A leucine exposed on a helix lay at the heart of the binding site on the target, a putative Se/S carrier protein-like domain-containing protein from Eubacteriales. The binder was a 119-residue nanobody. All structures and effects on binding described here were computed, and are presumably reasonable estimates rather than measured results.

Target sequence: MQDREYIATFNSTHHALTFERAAKNCNLKIIIMPVPRSIKASCGLAIKFSEDALDDIKSLINEKNLNYSGLYKIEDSNGKKDYIKMLQI

Starting nanobody: EVQLVESGGGLVQPGGSLTLSCAASGSTDGIYLMAWYRQAPGKKRELVAGIDESGIAYYMDSVKGRFTISRDNAKNSVYLQMNSLRAEDTAVYYCAALQILEDEVKRYWGQGTLVTVSS

The two are predicted to dock like this:
């Protein structure tokens, strides 16, 4: 079974790049990607990561006071992806 | 493919100024962000300044008020005006671009240009 995936979204490019750098400095596996259109109509950056990095990502957010606008889990149902916004950490 | 070529580095005394330039060529459609990073000897590469496609700029705290990033879309170029330079600004400066193509982001780096601030 494939691990569930998550996406962090951001209000600015600066926040996305800062978040990316912090995660990479801790050797966390992340993928920078465009924000899915179903989440935001305008162009922007998001960061995708898997379930096995989730707890470490949450810890990093708190330890470094990282800025993000939202955290979503990805659910794949019959070939369609849904993005479910998670409650605050 | 996108190619980035930096220029403008050199030796300057503390308090001096330099302008760095970076020209993008090749398949430049979809370039979303252009930025400057720097790497001092023995340190990790760090983000200095960036500018998005709408012209919104951001800066690391230590350069705010001293450095200005700007973009000339007609020339596919980005510039970093560096004023009030300090010894701590000594580093190799790298131009970077993020290109959004469909559902992926590609990152490109220039070759780097050395800035030395020394009396």
């Amino acid at each position: 079974m494939q691990d569930r995936e998550y996406i962090a979204t951001f209000n600015s490019t600066h926040h996305a790049l800062t978040f990316e750098r912090a995660a990479k400095n801790c050797n966390l596996k992340i993928i920078i990607m465009p924000v899915p259109r179903s989440i935001k109509a305008s162009c922007g950056l998001a960061i995708k990561f898997s379930e096995d990095a989730l707890d470490d990502i949450k810890s990093l957010i708190n330890e470094k006071n990282l800025n993000y606008s939202g955290l979503y889990k990805i659910e794949d149902s019959n070939g369609k992806k849904d993005y479910i916004k998670m409650l605050q950490i | 493919e996108v190619q980035l070529v930096e220029s403008g580095g050199g030796l300057v005394q503390p308090g001096g100024s330099l302008t760095l330039s970076c020209a993008a060529s090749g398949s430049t459609d979809g370039i979303y962000l252009m930025a400057w990073y720097r790497q001092a000897p023995g340190k990790k590469r760090e983000l200095v300044a960036g500018i998005d496609e709408s012209g919104i700029a951001y800066y690391m705290d230590s350069v705010k008020g001293r450095f200005t990033i700007s973009r000339d879309n007609a020339k596919n170029s980005v510039y970093l005006q560096m004023n009030s330079l300090r010894a701590e600004d000594t580093a190799v400066y790298y131009c970077a671009a993020l290109q959004i193509l469909e559902d992926e982001v590609k990152r490109y780096w220039g070759q780097g240009t050395l800035v030395t601030v020394s009396s």

That leucine, target L17, met binder L33, L47 and Y58, with target T13 and H14 alongside it. Binder Y32, I100 and V105 covered a neighbouring patch formed by target I32, M33, P34, C43 and L45, while binder R107 paired with target E20. Each step below made one substitution in the parent, meaning the best design up to that point, and was compared with it.

The first step, Y58F, removed the hydroxyl from a CDR2 tyrosine that rested against target T13, H14 and L17. It was predicted to strengthen binding and was carried forward. The phenylalanine kept the same partners, and binder K44 in the framework gained a hydrogen bond to the backbone of target N25. The hydroxyl had made no evident hydrogen bond, so its removal probably made the ring easier to bury.

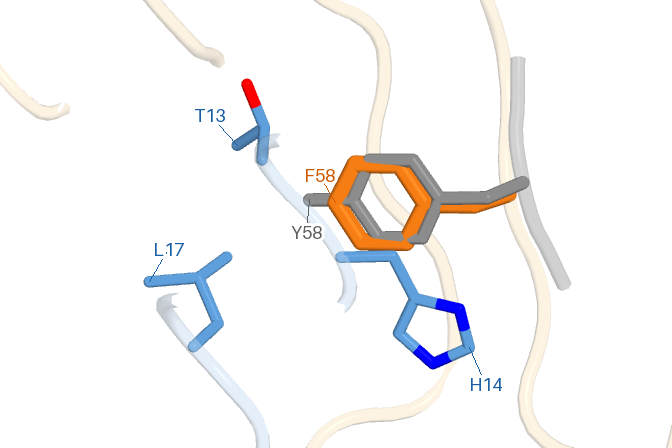
Y58F beside target T13, H14 and L17, with the old side chain in gray, the new one in orange and target residues in blue. Throughout, dashed lines are the polar contacts of just the one model drawn; the text counts only contacts that most of the models share.

F58V exchanged the ring lying on target T13, H14 and L17 for a small, branched side chain. Binding was predicted to weaken greatly. The nanobody could no longer be placed reliably on the target, perhaps because valine was too short to span this stretch of helix.

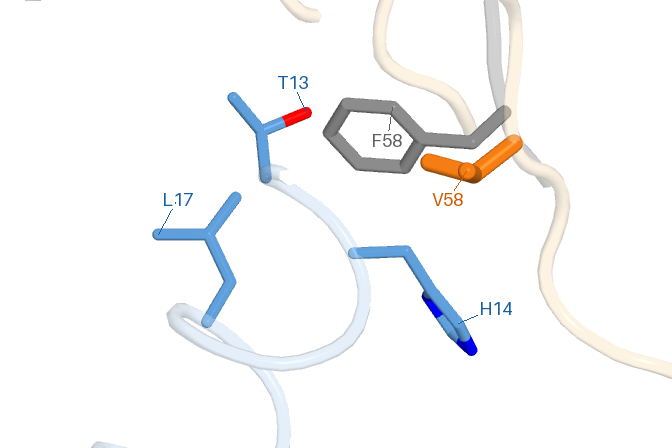
F58V with target T13, H14 and L17.

F58Q offered the same helical surface a flexible amide in place of the ring. This was predicted to weaken binding. The glutamine hydrogen-bonded to target S12 and still touched H14, but it left T13 and L17, and a hydrogen bond that binder Y32 made to target T13 in the parent disappeared. The new polar contact apparently did not repay these losses.

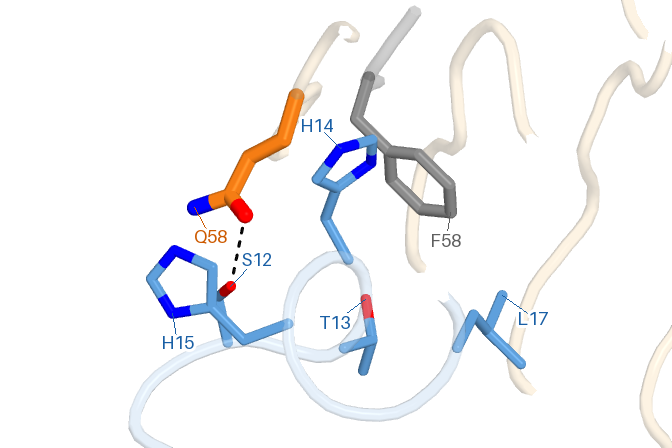
F58Q among target S12, T13, H14, H15 and L17.

With F58L, an aliphatic side chain replaced the phenylalanine facing target T13, H14 and L17. The prediction was a sharp weakening of binding. No dependable bound arrangement emerged, which suggested that hydrophobicity alone was insufficient and that the flat shape of the ring mattered.

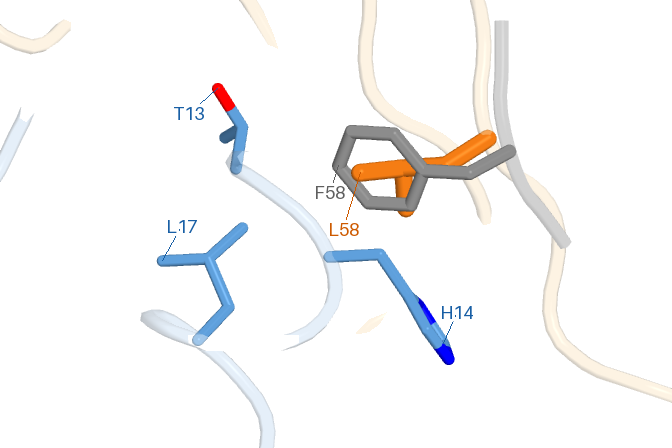
F58L next to target T13, H14 and L17.

In CDR3, R107G removed a side chain that formed a salt bridge with target E20 while sitting near the like charge of target K24. The substitution was predicted to weaken binding severely, and the complex became poorly defined. Losing the salt bridge probably outweighed any relief from repulsion, and glycine may also have loosened the loop.

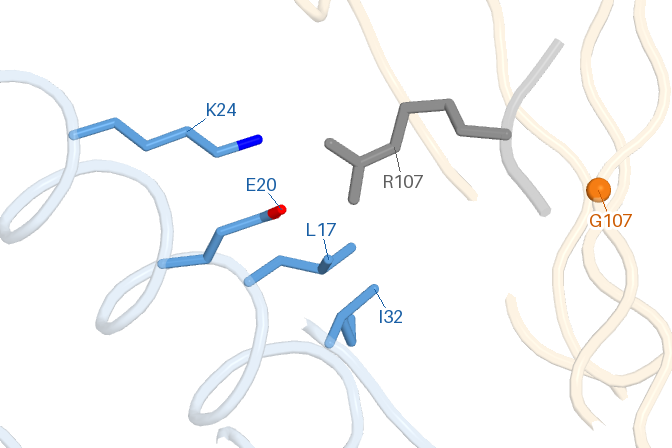
R107G with target L17, E20, K24 and I32.

R107D reversed the charge of that arginine, which lay by target E20 and K24. Predicted binding was much weaker, with no trustworthy placement of the nanobody. Aspartate could in principle pair with the target lysine, but it was probably too short to do so and would be repelled by the glutamate. Both substitutions at this position pointed to target E20 as the more important partner.

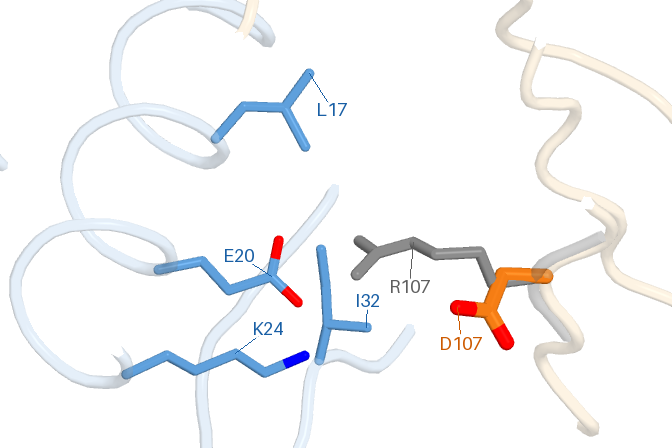
R107D laid onto the parent's pose, near target L17, E20, K24 and I32.

V105Y introduced a large aromatic residue where a CDR3 valine sat against the target strand at I32, M33 and P34. It was predicted to weaken binding substantially. The variant had no well-defined position on the target, plausibly because a tyrosine could not fit where the loop approached the strand so closely.

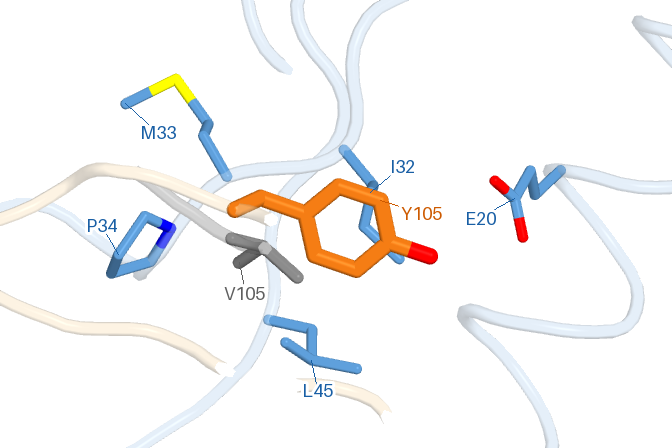
V105Y superposed on the parent's pose, with target E20, I32, M33, P34 and L45.

Y32H altered a CDR1 tyrosine that hydrogen-bonded to target T13 and lay against T13, C43 and L45. Binding was predicted to stay essentially unchanged, and the parent was retained. Histidine kept the hydrogen bond but not the packing. Binder I100 and V105 picked up contacts with target G44 and L45, respectively, whereas binder K44 lost its bond to target N25 and binder F58 lost touch with target T13. The gains and losses seemed to cancel.

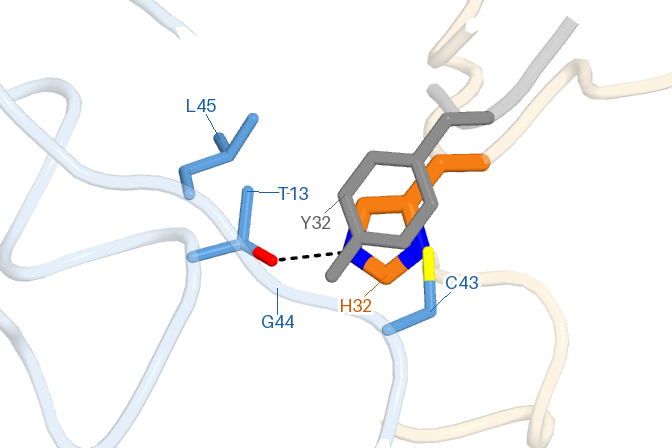
Y32H beside target T13, C43, G44 and L45.

F58H placed a smaller, polar ring where phenylalanine covered target T13, H14 and L17. This step was predicted to weaken binding, and its bound geometry was too uncertain to assign contacts. The penalty was milder than with valine or leucine, but histidine presumably lacked the broad nonpolar face of phenylalanine.

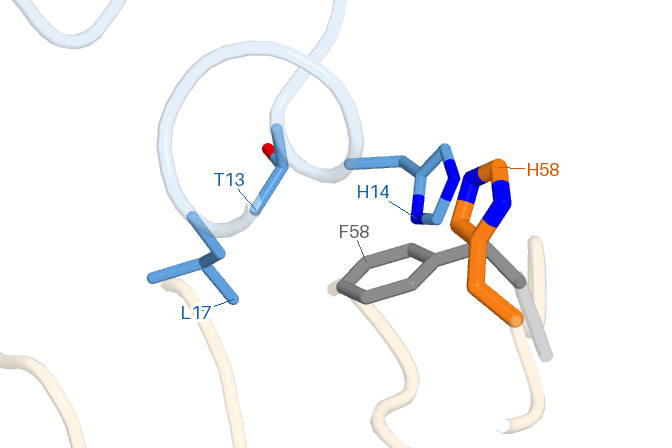
F58H with target T13, H14 and L17.

F58T replaced the same ring, on target T13, H14 and L17, with a short side chain bearing a hydroxyl. Weaker binding was predicted. Threonine reached only target H14, and binder Y32 lost its hydrogen bond to target T13, although binder K44 settled against target N25. Reduced coverage of the helix was the likely cause. The contacts did not explain why the polar replacements at position 58 cost less than the aliphatic ones.

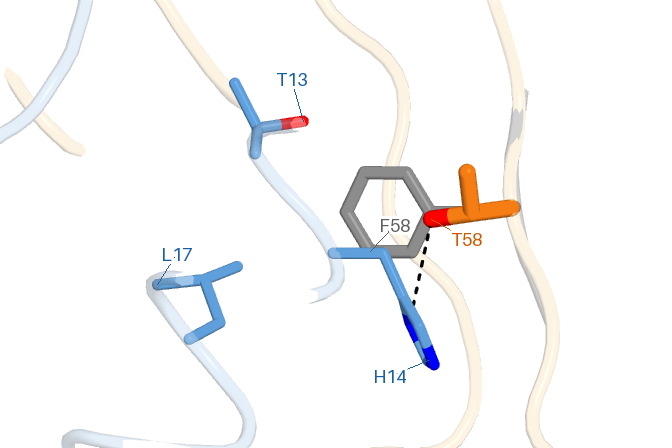
F58T alongside target T13, H14 and L17.

Y32Q substituted an amide for the tyrosine that bonded to target T13 and also touched C43 and L45. It was predicted to weaken binding. Glutamine only grazed target C43. Binder V105 gained contact with target L45, but binder K44, L47 and F58 lost their links to target N25, L17 and T13, respectively. Unlike histidine, glutamine preserved neither a ring nor the hydrogen bond, which may account for the difference.

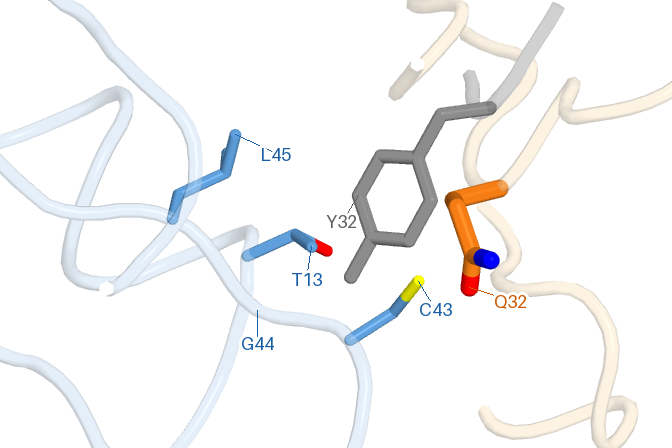
Y32Q with target T13, C43, G44 and L45.

V105T swapped one methyl group for a hydroxyl in the valine contacting target I32, M33 and P34. Binding was predicted to weaken drastically, and no reliable complex was obtained. Because threonine and valine are nearly the same shape, the likely penalty was burial of a polar group against a nonpolar surface. Together with V105Y, this implied limits on both size and polarity.

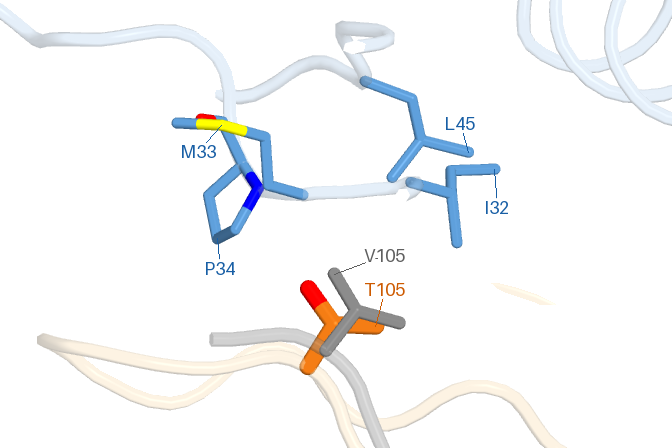
V105T near target I32, M33, P34 and L45.

L33D put a carboxylate in place of the CDR1 leucine that touched target T13 and L17. A large weakening of binding was predicted, with the nanobody's placement left unresolved. Burying a charge beside the target leucine would strip it of water without supplying a countercharge, which was the probable cost.

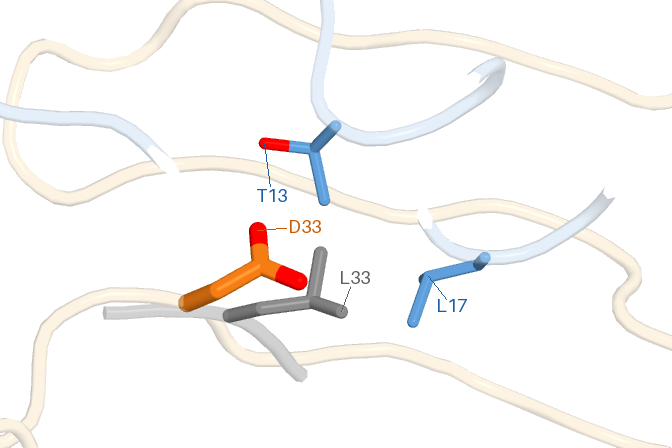
L33D beside target T13 and L17.

D52E added one methylene to a CDR2 aspartate that had no consistent contact with the target. The substitution was predicted to strengthen binding, making Y58F+D52E the parent. Glutamate both hydrogen-bonded to target T13 and lay against it, while binder L33 lost contact with target L17 and binder K44 lost its bond to target N25. The extra length apparently brought the same acidic group within reach of a partner.

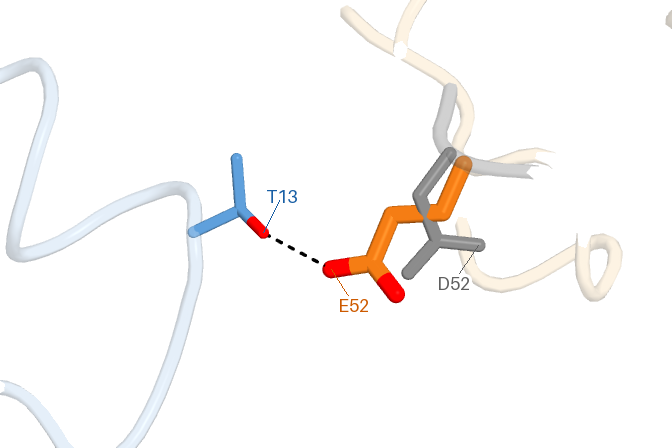
D52E next to target T13.

Y32N shortened the tyrosine that, in this parent, hydrogen-bonded to target T13 and rested on C43 and L45. Binding was predicted to weaken. Asparagine merely brushed target T13. Binder L33 regained target L17 and binder E102 formed a salt bridge with target R37, but these seemed not to offset the missing ring and hydrogen bond, in line with Y32Q.

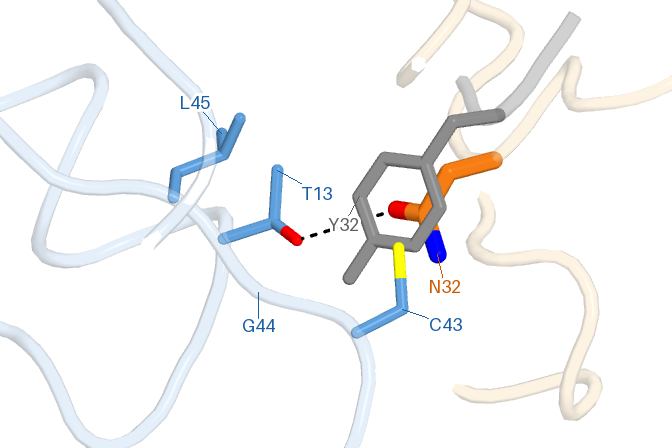
Y32N among target T13, C43, G44 and L45.

L33V trimmed the CDR1 leucine, which by then touched only target T13. This was predicted to strengthen binding, and the substitution joined the parent. Valine contacted both T13 and L17 of the target. In the framework, binder K44 lay against target N25 and again bonded to its backbone, and binder R45 added a backbone hydrogen bond to the same residue. A compact side chain that remained nonpolar may have let the nanobody settle closer along the helix.

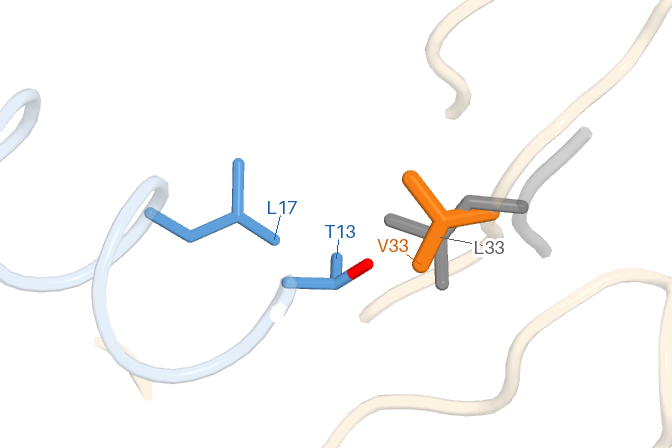
L33V with target T13 and L17.

E102R reversed the charge of a CDR3 glutamate that made only glancing contact with target P34. Predicted binding was about the same, so the parent was kept. Arginine touched that proline just as lightly, suggesting a largely solvent-exposed position where charge mattered little.

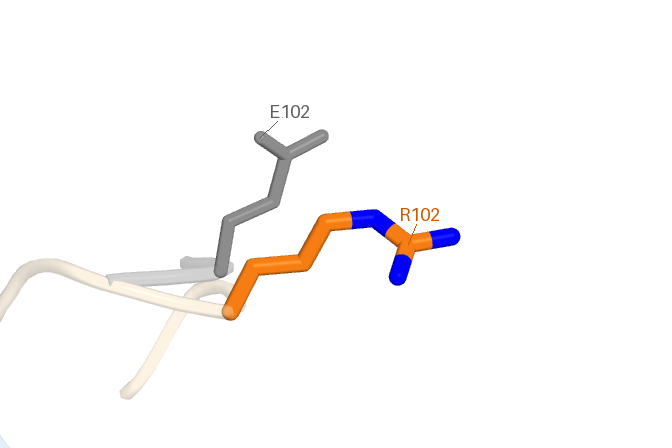
E102R, with no target residue close enough to be drawn.

The best design overall was L33V+D52E+Y58F. It was predicted to bind far more strongly than the starting nanobody, and its interface was modelled with confidence.

Final nanobody: EVQLVESGGGLVQPGGSLTLSCAASGSTDGIYVMAWYRQAPGKKRELVAGIEESGIAFYMDSVKGRFTISRDNAKNSVYLQMNSLRAEDTAVYYCAALQILEDEVKRYWGQGTLVTVSS

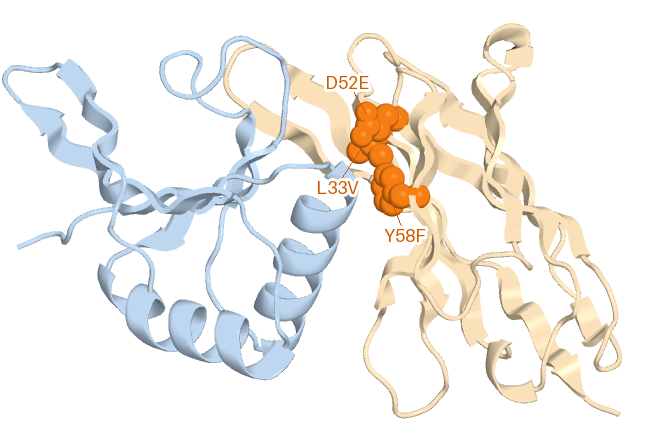
The whole final complex, with the target in pale blue, the binder in pale orange and the side chains of L33V+D52E+Y58F as orange spheres.

Taken together, the predictions favored close nonpolar coverage of the target helix at T13, H14 and L17. This was best supplied by phenylalanine at binder position 58 and a compact hydrophobic residue such as valine at 33, with binder L47 alongside. Target T13 also offered a hydrogen bond, which glutamate at binder position 52 could reach and aspartate could not. Binder position 32 favored a ring able to hydrogen-bond, either tyrosine or histidine. In CDR3, the preferred residues were valine at 105, against target I32, M33 and P34, and arginine at 107, opposite target E20, whereas position 102 accepted either charge. The predictions argued against smaller or more polar side chains at binder position 58, amides at 32, an acid at 33, bulk or polarity at 105, and removal or reversal of the positive charge at 107.